The target is a DUF4440 domain-containing protein from Cytophagales: MNYVFSSLIALLFTTTAFAQQAAASQDPTALGHAFFKALLDEDSKTVESLISSDLEVISFDGQSIDGDLLVQGVSGGAFIIETGDVSDEVTRVYNNDSAVMTGTWKSKGNIQGQAFDNSVTFSVVIAKQAGIWKIVNVQFTPAR

The starting design is a 63-residue minibinder: SIAEIEKARSQLIQLFKILKFAIKKAENEEDDEKKEEAIENVIKILELIGQRLERFIELLEAQ

The predicted pose of the binder on its target:
């Protein structure tokens, strides 16, 4: 009797967790927010799971890093976001397989030993790869 | 192209900077389990540097 009841409860919790994760991954705006949250949390595994293998990040000074450098910079403690606030986000979806999220990111932290406290406008491009939304490009532009 | 070579050089330089921070993180970590994890991250960065050097050489040879 206890085995059947315990197995049923565990199955329900597992199913609910998978459904919530699937719903979040099918929402480009939620994915964009998850990306910035993972940077704030210094969670390199989540960053790696959200990005495409060929991601490029174009910094406000025109320098670019790819996804591997981003993940290793976070895991190695070279990219630290102490505070971060995303605002004014707008997401446009095309053909149900690509999206662009734009907004403002006010953030403070340390990048490779250089402290920063600034605002940027961002463009995050999100596309389906094998049915899964992934971040494929990020660009930052200086703001006030 | 020259632009591709300069981009590859810049990214390799960035990896060496990241390596320096990862080494310092591993040196300063006092918890044995977290220190082992930090050392593993240093090794992963070294492997990535090696792969990027091979790609850089391939770009030069294709010129």
């Amino acid at each position: 009797m206890n085995y059947v009841f315990s197995s049923l409860i565990a199955l329900l919790f597992t199913t609910t967790a998978f459904a919530q994760q699937a719903a979040a991954s099918q929402d480009p705006t939620a994915l964009g927010h998850a990306f910035f949250k993972a940077l704030l949390d210094e969670d390199s595994k989540t960053v790696e799971s959200l990005i495409s293998s060929d991601l490029e990040v174009i910094s406000f000074d025109g320098q670019s890093i790819d996804g591997d450098l981003l993940v290793q910079g976070v895991s190695g403690g070279a990219f630290i976001i102490e505070t971060g606030d995303v605002s004014d986000e707008v997401t446009r979806v095309y053909n149900n397989d690509s999206a662009v999220m734009t907004g403002t990111w006010k953030s403070k932290g340390n990048i490779q030993g250089q402290a920063f406290d600034n605002s940027v406008t961002f463009s995050v491009v999100i596309a389906k790869q094998a049915g899964i939304w992934k971040i494929v490009n990020v660009q930052f532009t200086p703001a006030r | 192209s020259i632009a591709e070579i300069e981009k590859a050089r810049s990214q390799l330089i960035q990896l060496f900077k990241i390596l320096k921070f990862a080494i310092k993180k591993a040196e300063n970590e006092e918890d044995d389990e977290k220190k082992e994890e930090a050392i593993e991250n240093v090794i992963k960065i070294l492997e990535l540097i090696g792969q990027r050097l091979e790609r850089f050489i391939e770009l030069l040879e294709a010129q």

The site spans a target helix (Asp68 to Gly76), neighbouring strands (Glu56, Gln63 to Asp66, Phe79) and loops (Gly77, Ala78, Gln112, Gly113). Binder helix 1 reaches across all three regions, while helix 2 lies mainly against the target helix.

All structures and binding outcomes here are computer predictions, not measurements. Each step mutates the template, meaning the best design so far.

Binder Lys17, on helix 1, rests against target Gln112. What does p.Lys17Ile do?

Result: The mutant is a better predicted binder and becomes the template. Ile17 meets the same glutamine, which suggests that this contact needs no positive charge.

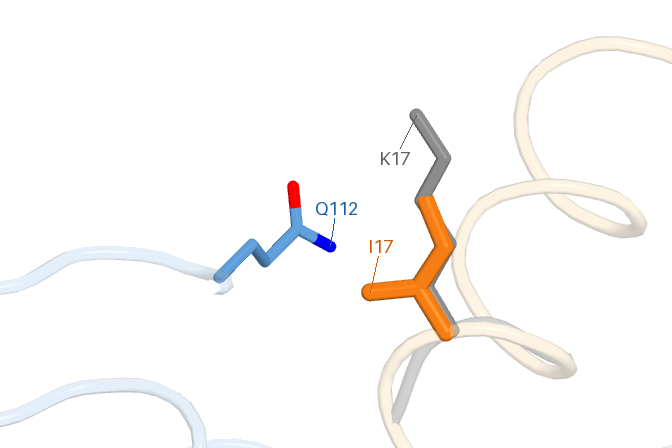
The p.Lys17Ile mutation beside target Gln112, with the old side chain gray, the new one orange and the target blue. The close-ups each come from a single predicted structure, whose polar contacts are dashed; the discussion ignores those that don't recur across predictions.

Binder Phe21, a turn further along, lies against target Gly77, Ala78, Gln112 and Gly113. How does p.Phe21Leu fare?

Result: It is predicted to be severely damaging, so Phe21 stays. Leucine keeps target Ala78 and Gln112 but loses both glycines, and neighbouring contacts shift. A flat ring probably covers their exposed backbone better.

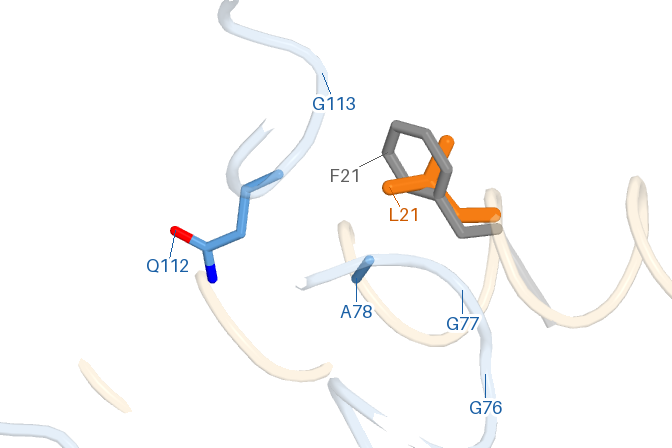
The p.Phe21Leu mutation with target Gly76, Gly77, Ala78, Gln112 and Gly113.

Binder Ile18 touches target Gln72, Gly73 and Phe79, beside the loops under binder Phe21. What happens with p.Ile18Val/p.Phe21Ile?

Result: The pair is predicted to be tolerated, leaving the template unchanged. Val18 touches target Gly73 and Ala78, and Ile21 touches target Ala78 and Gln112. New hydrogen bonds, from binder Gln14 to target Gln63 and Gln112 and from binder Asn41 to the backbone of target Gln72, may offset the missing ring.

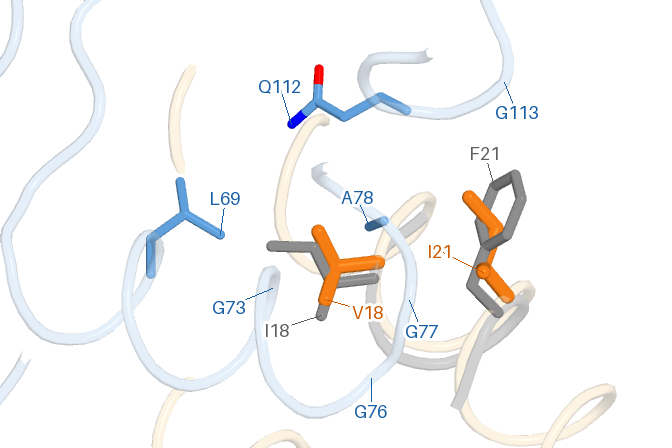
The p.Ile18Val/p.Phe21Ile pair with target residues including Gly73, Ala78 and Gln112.

Binder Ile17 makes a nonpolar contact with target Gln112. What follows from the polar replacement p.Ile17Asn?

Result: Predicted binding is about the same, and Ile17 remains. Asn17 hydrogen-bonds to target Gln112, so either packing or polar pairing seems to serve here.

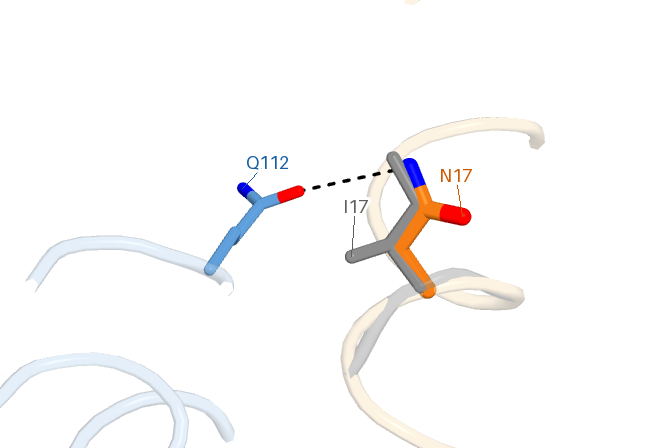
The p.Ile17Asn mutation beside target Gln112.

Binder Ala22, on helix 1, only grazes target Gly76. What is the effect of p.Ala22Met?

Result: This is a far poorer predicted binder and is set aside. Met22 reaches target Gln72 and Gly76, so lost contact is not the explanation. Its bulk may crowd a place where the backbones approach closely.

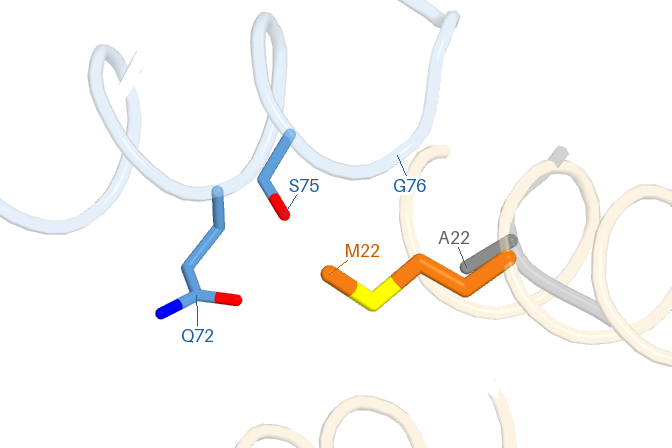
The p.Ala22Met mutation with target Gln72, Ser75 and Gly76.

With binder Phe21 on the target loops and binder Ala22 near target Gly76, what does p.Phe21Tyr/p.Ala22Glu bring?

Result: The pair is predicted to be highly damaging and is dropped. The binder cannot be placed reliably, so no new contacts can be read. The added hydroxyl, the larger charged residue at 22, or both could be responsible.

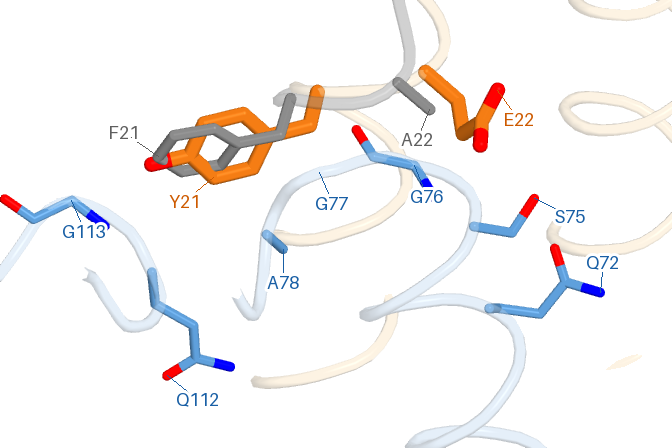
The p.Phe21Tyr/p.Ala22Glu pair with target residues including Gly76, Gly77, Ala78 and Gly113.

Binder Phe21 still spans target Gly77, Ala78, Gln112 and Gly113. How does the flexible side chain of p.Phe21Met compare?

Result: It makes a much poorer predicted binder, and the template stands. Like leucine, methionine retains target Ala78 and Gln112 but misses the glycines. Hydrophobic character alone appears insufficient without compensation elsewhere.

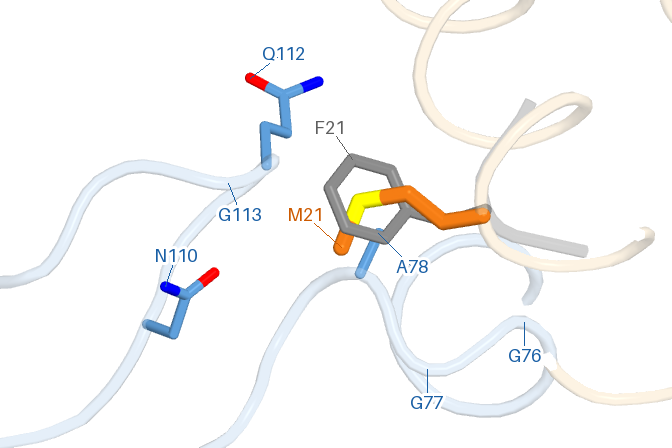
The p.Phe21Met mutation with target Gly76, Gly77, Ala78, Asn110, Gln112 and Gly113.

On helix 2, binder Ile45 leans on target Gln72. What does p.Ile45Thr change?

Result: The mutation is predicted to be advantageous and joins Ile17 in the template. Thr45 hydrogen-bonds to target Gln72, and binder Asn41 gains bonds to target Gln72 and Ser75. A small hydroxyl-bearing residue likely suits the glutamine's amide better than a hydrocarbon does.

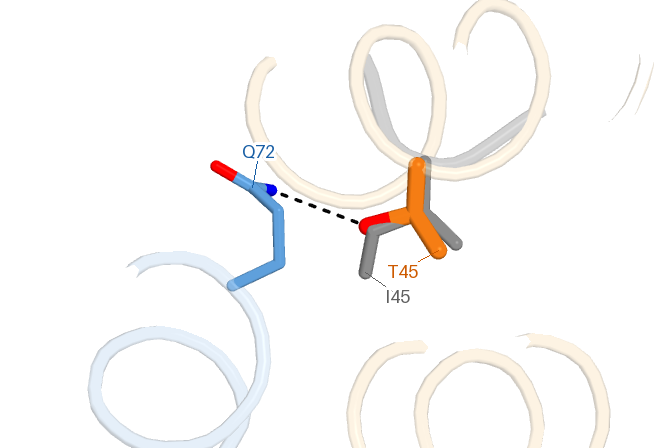
The p.Ile45Thr mutation beside target Gln72.

Binder Ser10, on helix 1, now just brushes target Gln63. What comes of lengthening it with p.Ser10Gln?

Result: The change is predicted to be neutral and is not kept. Gln10 finds no lasting partner, suggesting that this position contributes little.

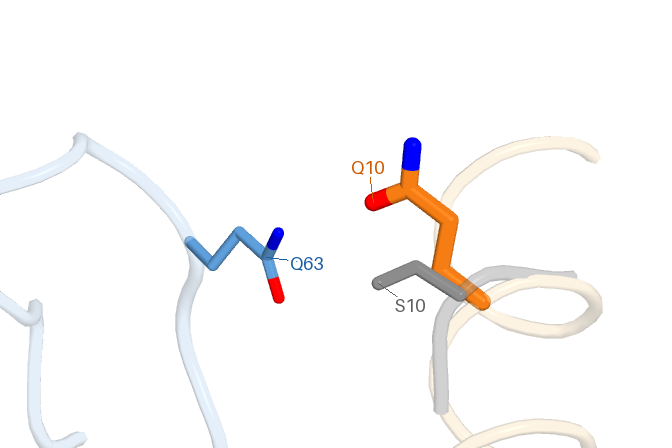
The p.Ser10Gln mutation near target Gln63.

On helix 2, binder Asn41 hydrogen-bonds to target Gln72 and Ser75, while binder Gly50 has no consistent target contact. How does p.Asn41Ser/p.Gly50Pro turn out?

Result: It gives a better predicted binder, and both mutations enter the template. Ser41 keeps both partners and adds a backbone hydrogen bond with target Gln72. Binder Gln11 trades target Leu69 for a bond to target Asp66, and binder Arg52 picks up that leucine. Pro50 stays off the interface, but proline often bends helices and might adjust the fit. Neither mutation can be credited alone.

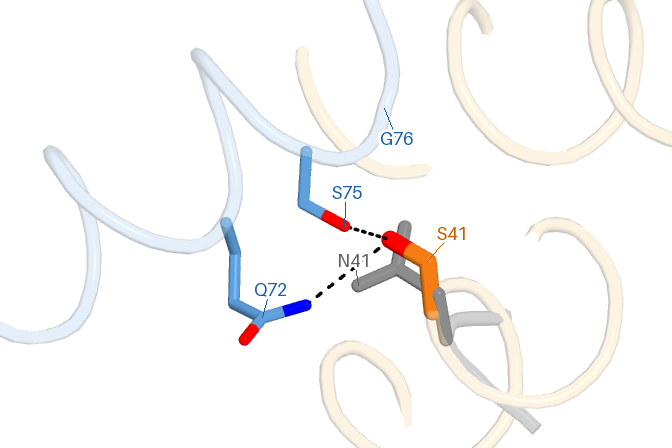
The p.Asn41Ser mutation with target Gln72, Ser75 and Gly76.

On helix 1, binder Lys7 forms a salt bridge with target Glu56, and binder Leu15 touches target Leu69. What about p.Lys7Asn/p.Leu15Val?

Result: The pair is predicted to be damaging and is discarded. Val15 still meets target Leu69, but Asn7 merely skims target Ser64. Binder Arg52 also loses its bridge to target Asp68, and binder Gln11 its bond to target Asp66. The lost polar pairs plausibly explain the decline.

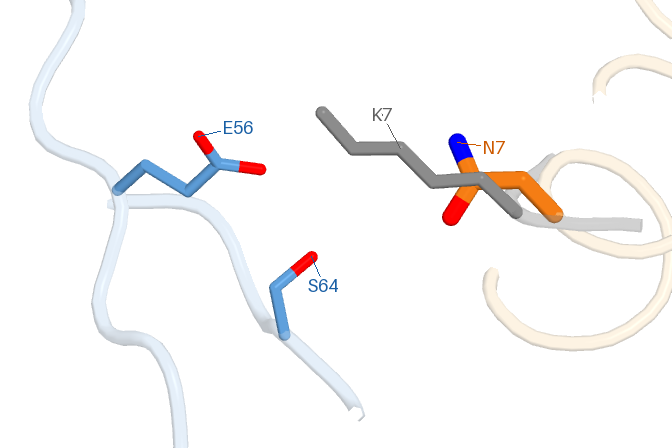
The p.Lys7Asn mutation with target Glu56 and Ser64.

Binder Gln11, on helix 1, hydrogen-bonds to target Ser64 and Asp66, while binder Phe21 covers the loops. Where does p.Gln11Lys/p.Phe21Leu lead?

Result: A poorer predicted binder emerges, and the template holds. Lys11 takes over the bridge to target Glu56 from binder Lys7, Leu21 again misses the target glycines, and binder Ser41 loses its bonds to target Gln72. Swapping one salt bridge for another probably cannot repay those losses.

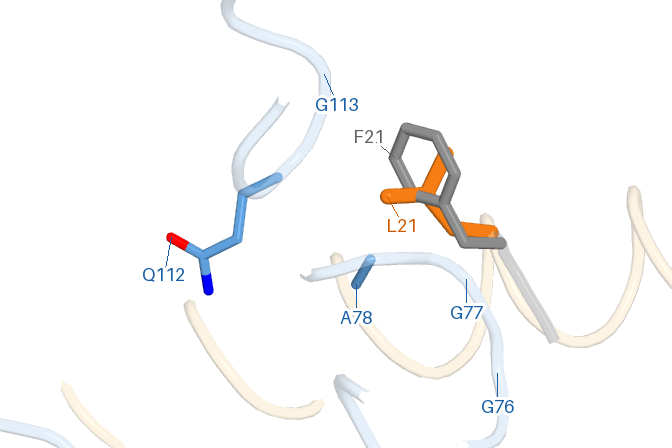
The p.Phe21Leu mutation amid target Gly76, Gly77, Ala78, Gln112 and Gly113.

Binder Gln51, on helix 2, scarcely reaches target Asp68. What does a positive charge do, in p.Gln51Arg?

Result: It is predicted to be tolerated, with no gain, so Gln51 stays. Arg51 forms no persistent target contact; having an opposite charge nearby is apparently not enough.

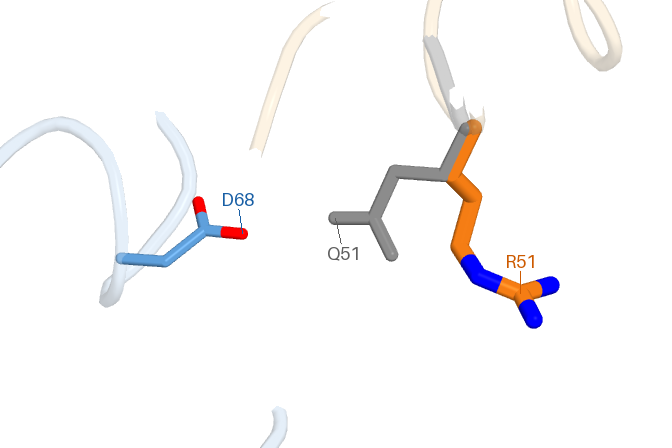
The p.Gln51Arg mutation near target Asp68.

Binder Leu15 sits on target Leu69, and binder Phe21 on the loops. What happens when p.Leu15Val/p.Phe21Ala shrinks both?

Result: This is a poorer predicted binder and is not carried forward. Val15 keeps target Leu69, while Ala21 touches only target Ala78. As in the earlier Val15 step, binder Gln11 and Arg52 lose their links to target Asp66 and Asp68 respectively, so valine may share the blame with the missing ring.

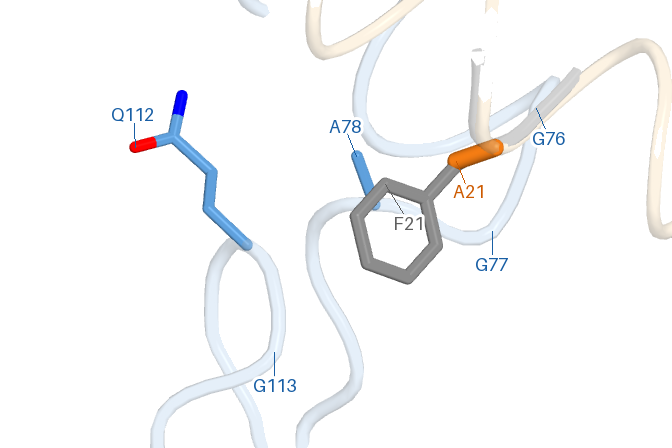
The p.Phe21Ala mutation with target Gly76, Gly77, Ala78, Gln112 and Gly113.

Binder Ile18 now nestles among target Leu69, Gln72, Gly73 and Phe79. On helix 2, binder Arg52 touches target Leu69 and forms salt bridges with target Asp66 and Asp68. How does p.Ile18Val/p.Arg52Tyr fare?

Result: Predicted binding is little changed, and the template is retained. Val18 exchanges target Phe79 for Ala78, and Tyr52 hydrogen-bonds to target Asp66. Binder Arg55 forms a new salt bridge with that aspartate, perhaps standing in for Arg52.

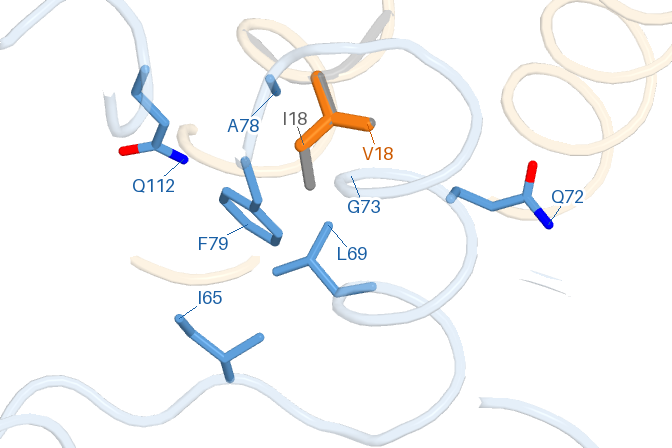
The p.Ile18Val mutation with target residues including Leu69, Gln72, Gly73, Ala78 and Phe79.

On helix 2, binder Leu48 lies against target Asp68, which binder Gln51 hardly contacts. What is the outcome of p.Leu48His/p.Gln51Glu?

Result: The pair is predicted to be damaging and is left out. His48 still touches target Asp68, and Glu51 has no stable partner. Binder Gln11 and Ser41 lose their bonds to target Asp66 and Gln72 respectively. Repulsion between glutamate and the acidic target patch is possible, but histidine's effect cannot be separated.

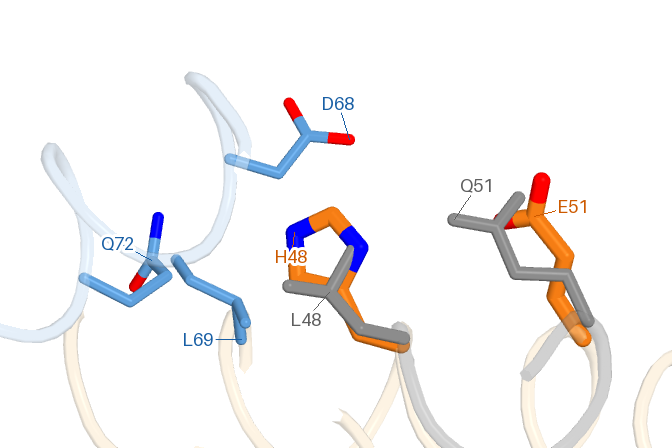
The p.Leu48His/p.Gln51Glu pair with target Asp68, Leu69 and Gln72.

The best design overall carries p.Lys17Ile/p.Asn41Ser/p.Ile45Thr/p.Gly50Pro. It is a far better predicted binder than the start, with a confidently modelled interface.

Its sequence is: SIAEIEKARSQLIQLFIILKFAIKKAENEEDDEKKEEAIESVIKTLELIPQRLERFIELLEAQ

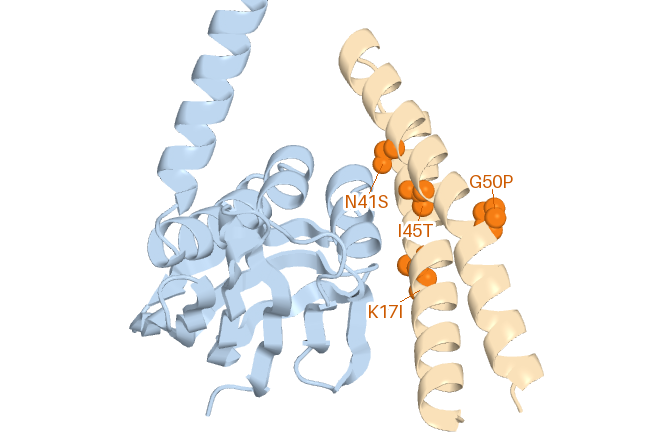
The whole final complex, with the target pale blue, the binder pale orange and side chains that differ from the start as orange spheres.

On binder helix 1, the predictions favor a hydrophobic strip: Leu15 on target Leu69, Ile18 against the target helix, and especially Phe21 across the glycine-bearing loops. Every replacement of that ring fares worse, except isoleucine paired with Val18. Binder position 17 suits an uncharged residue, isoleucine or asparagine, beside target Gln112, and position 22 appears best kept small beside target Gly76.

Around this strip, they favor polar partners. Small hydroxyl residues at binder positions 41 and 45 engage target Gln72, although Ser41 is tested only together with Pro50. Binder Gln11 and Gln14 bond to the target strand around Ser64, while binder Lys7 and Arg52 pair with the target's acidic residues, Arg52 being replaceable in a variant where Arg55 takes up a bridge. The predictions argue against bulk at binder position 22 and against losing the ring or the salt bridges without compensation. Less certainly, since they appear only in pairs, Val15 and His48 with Glu51 are also best avoided.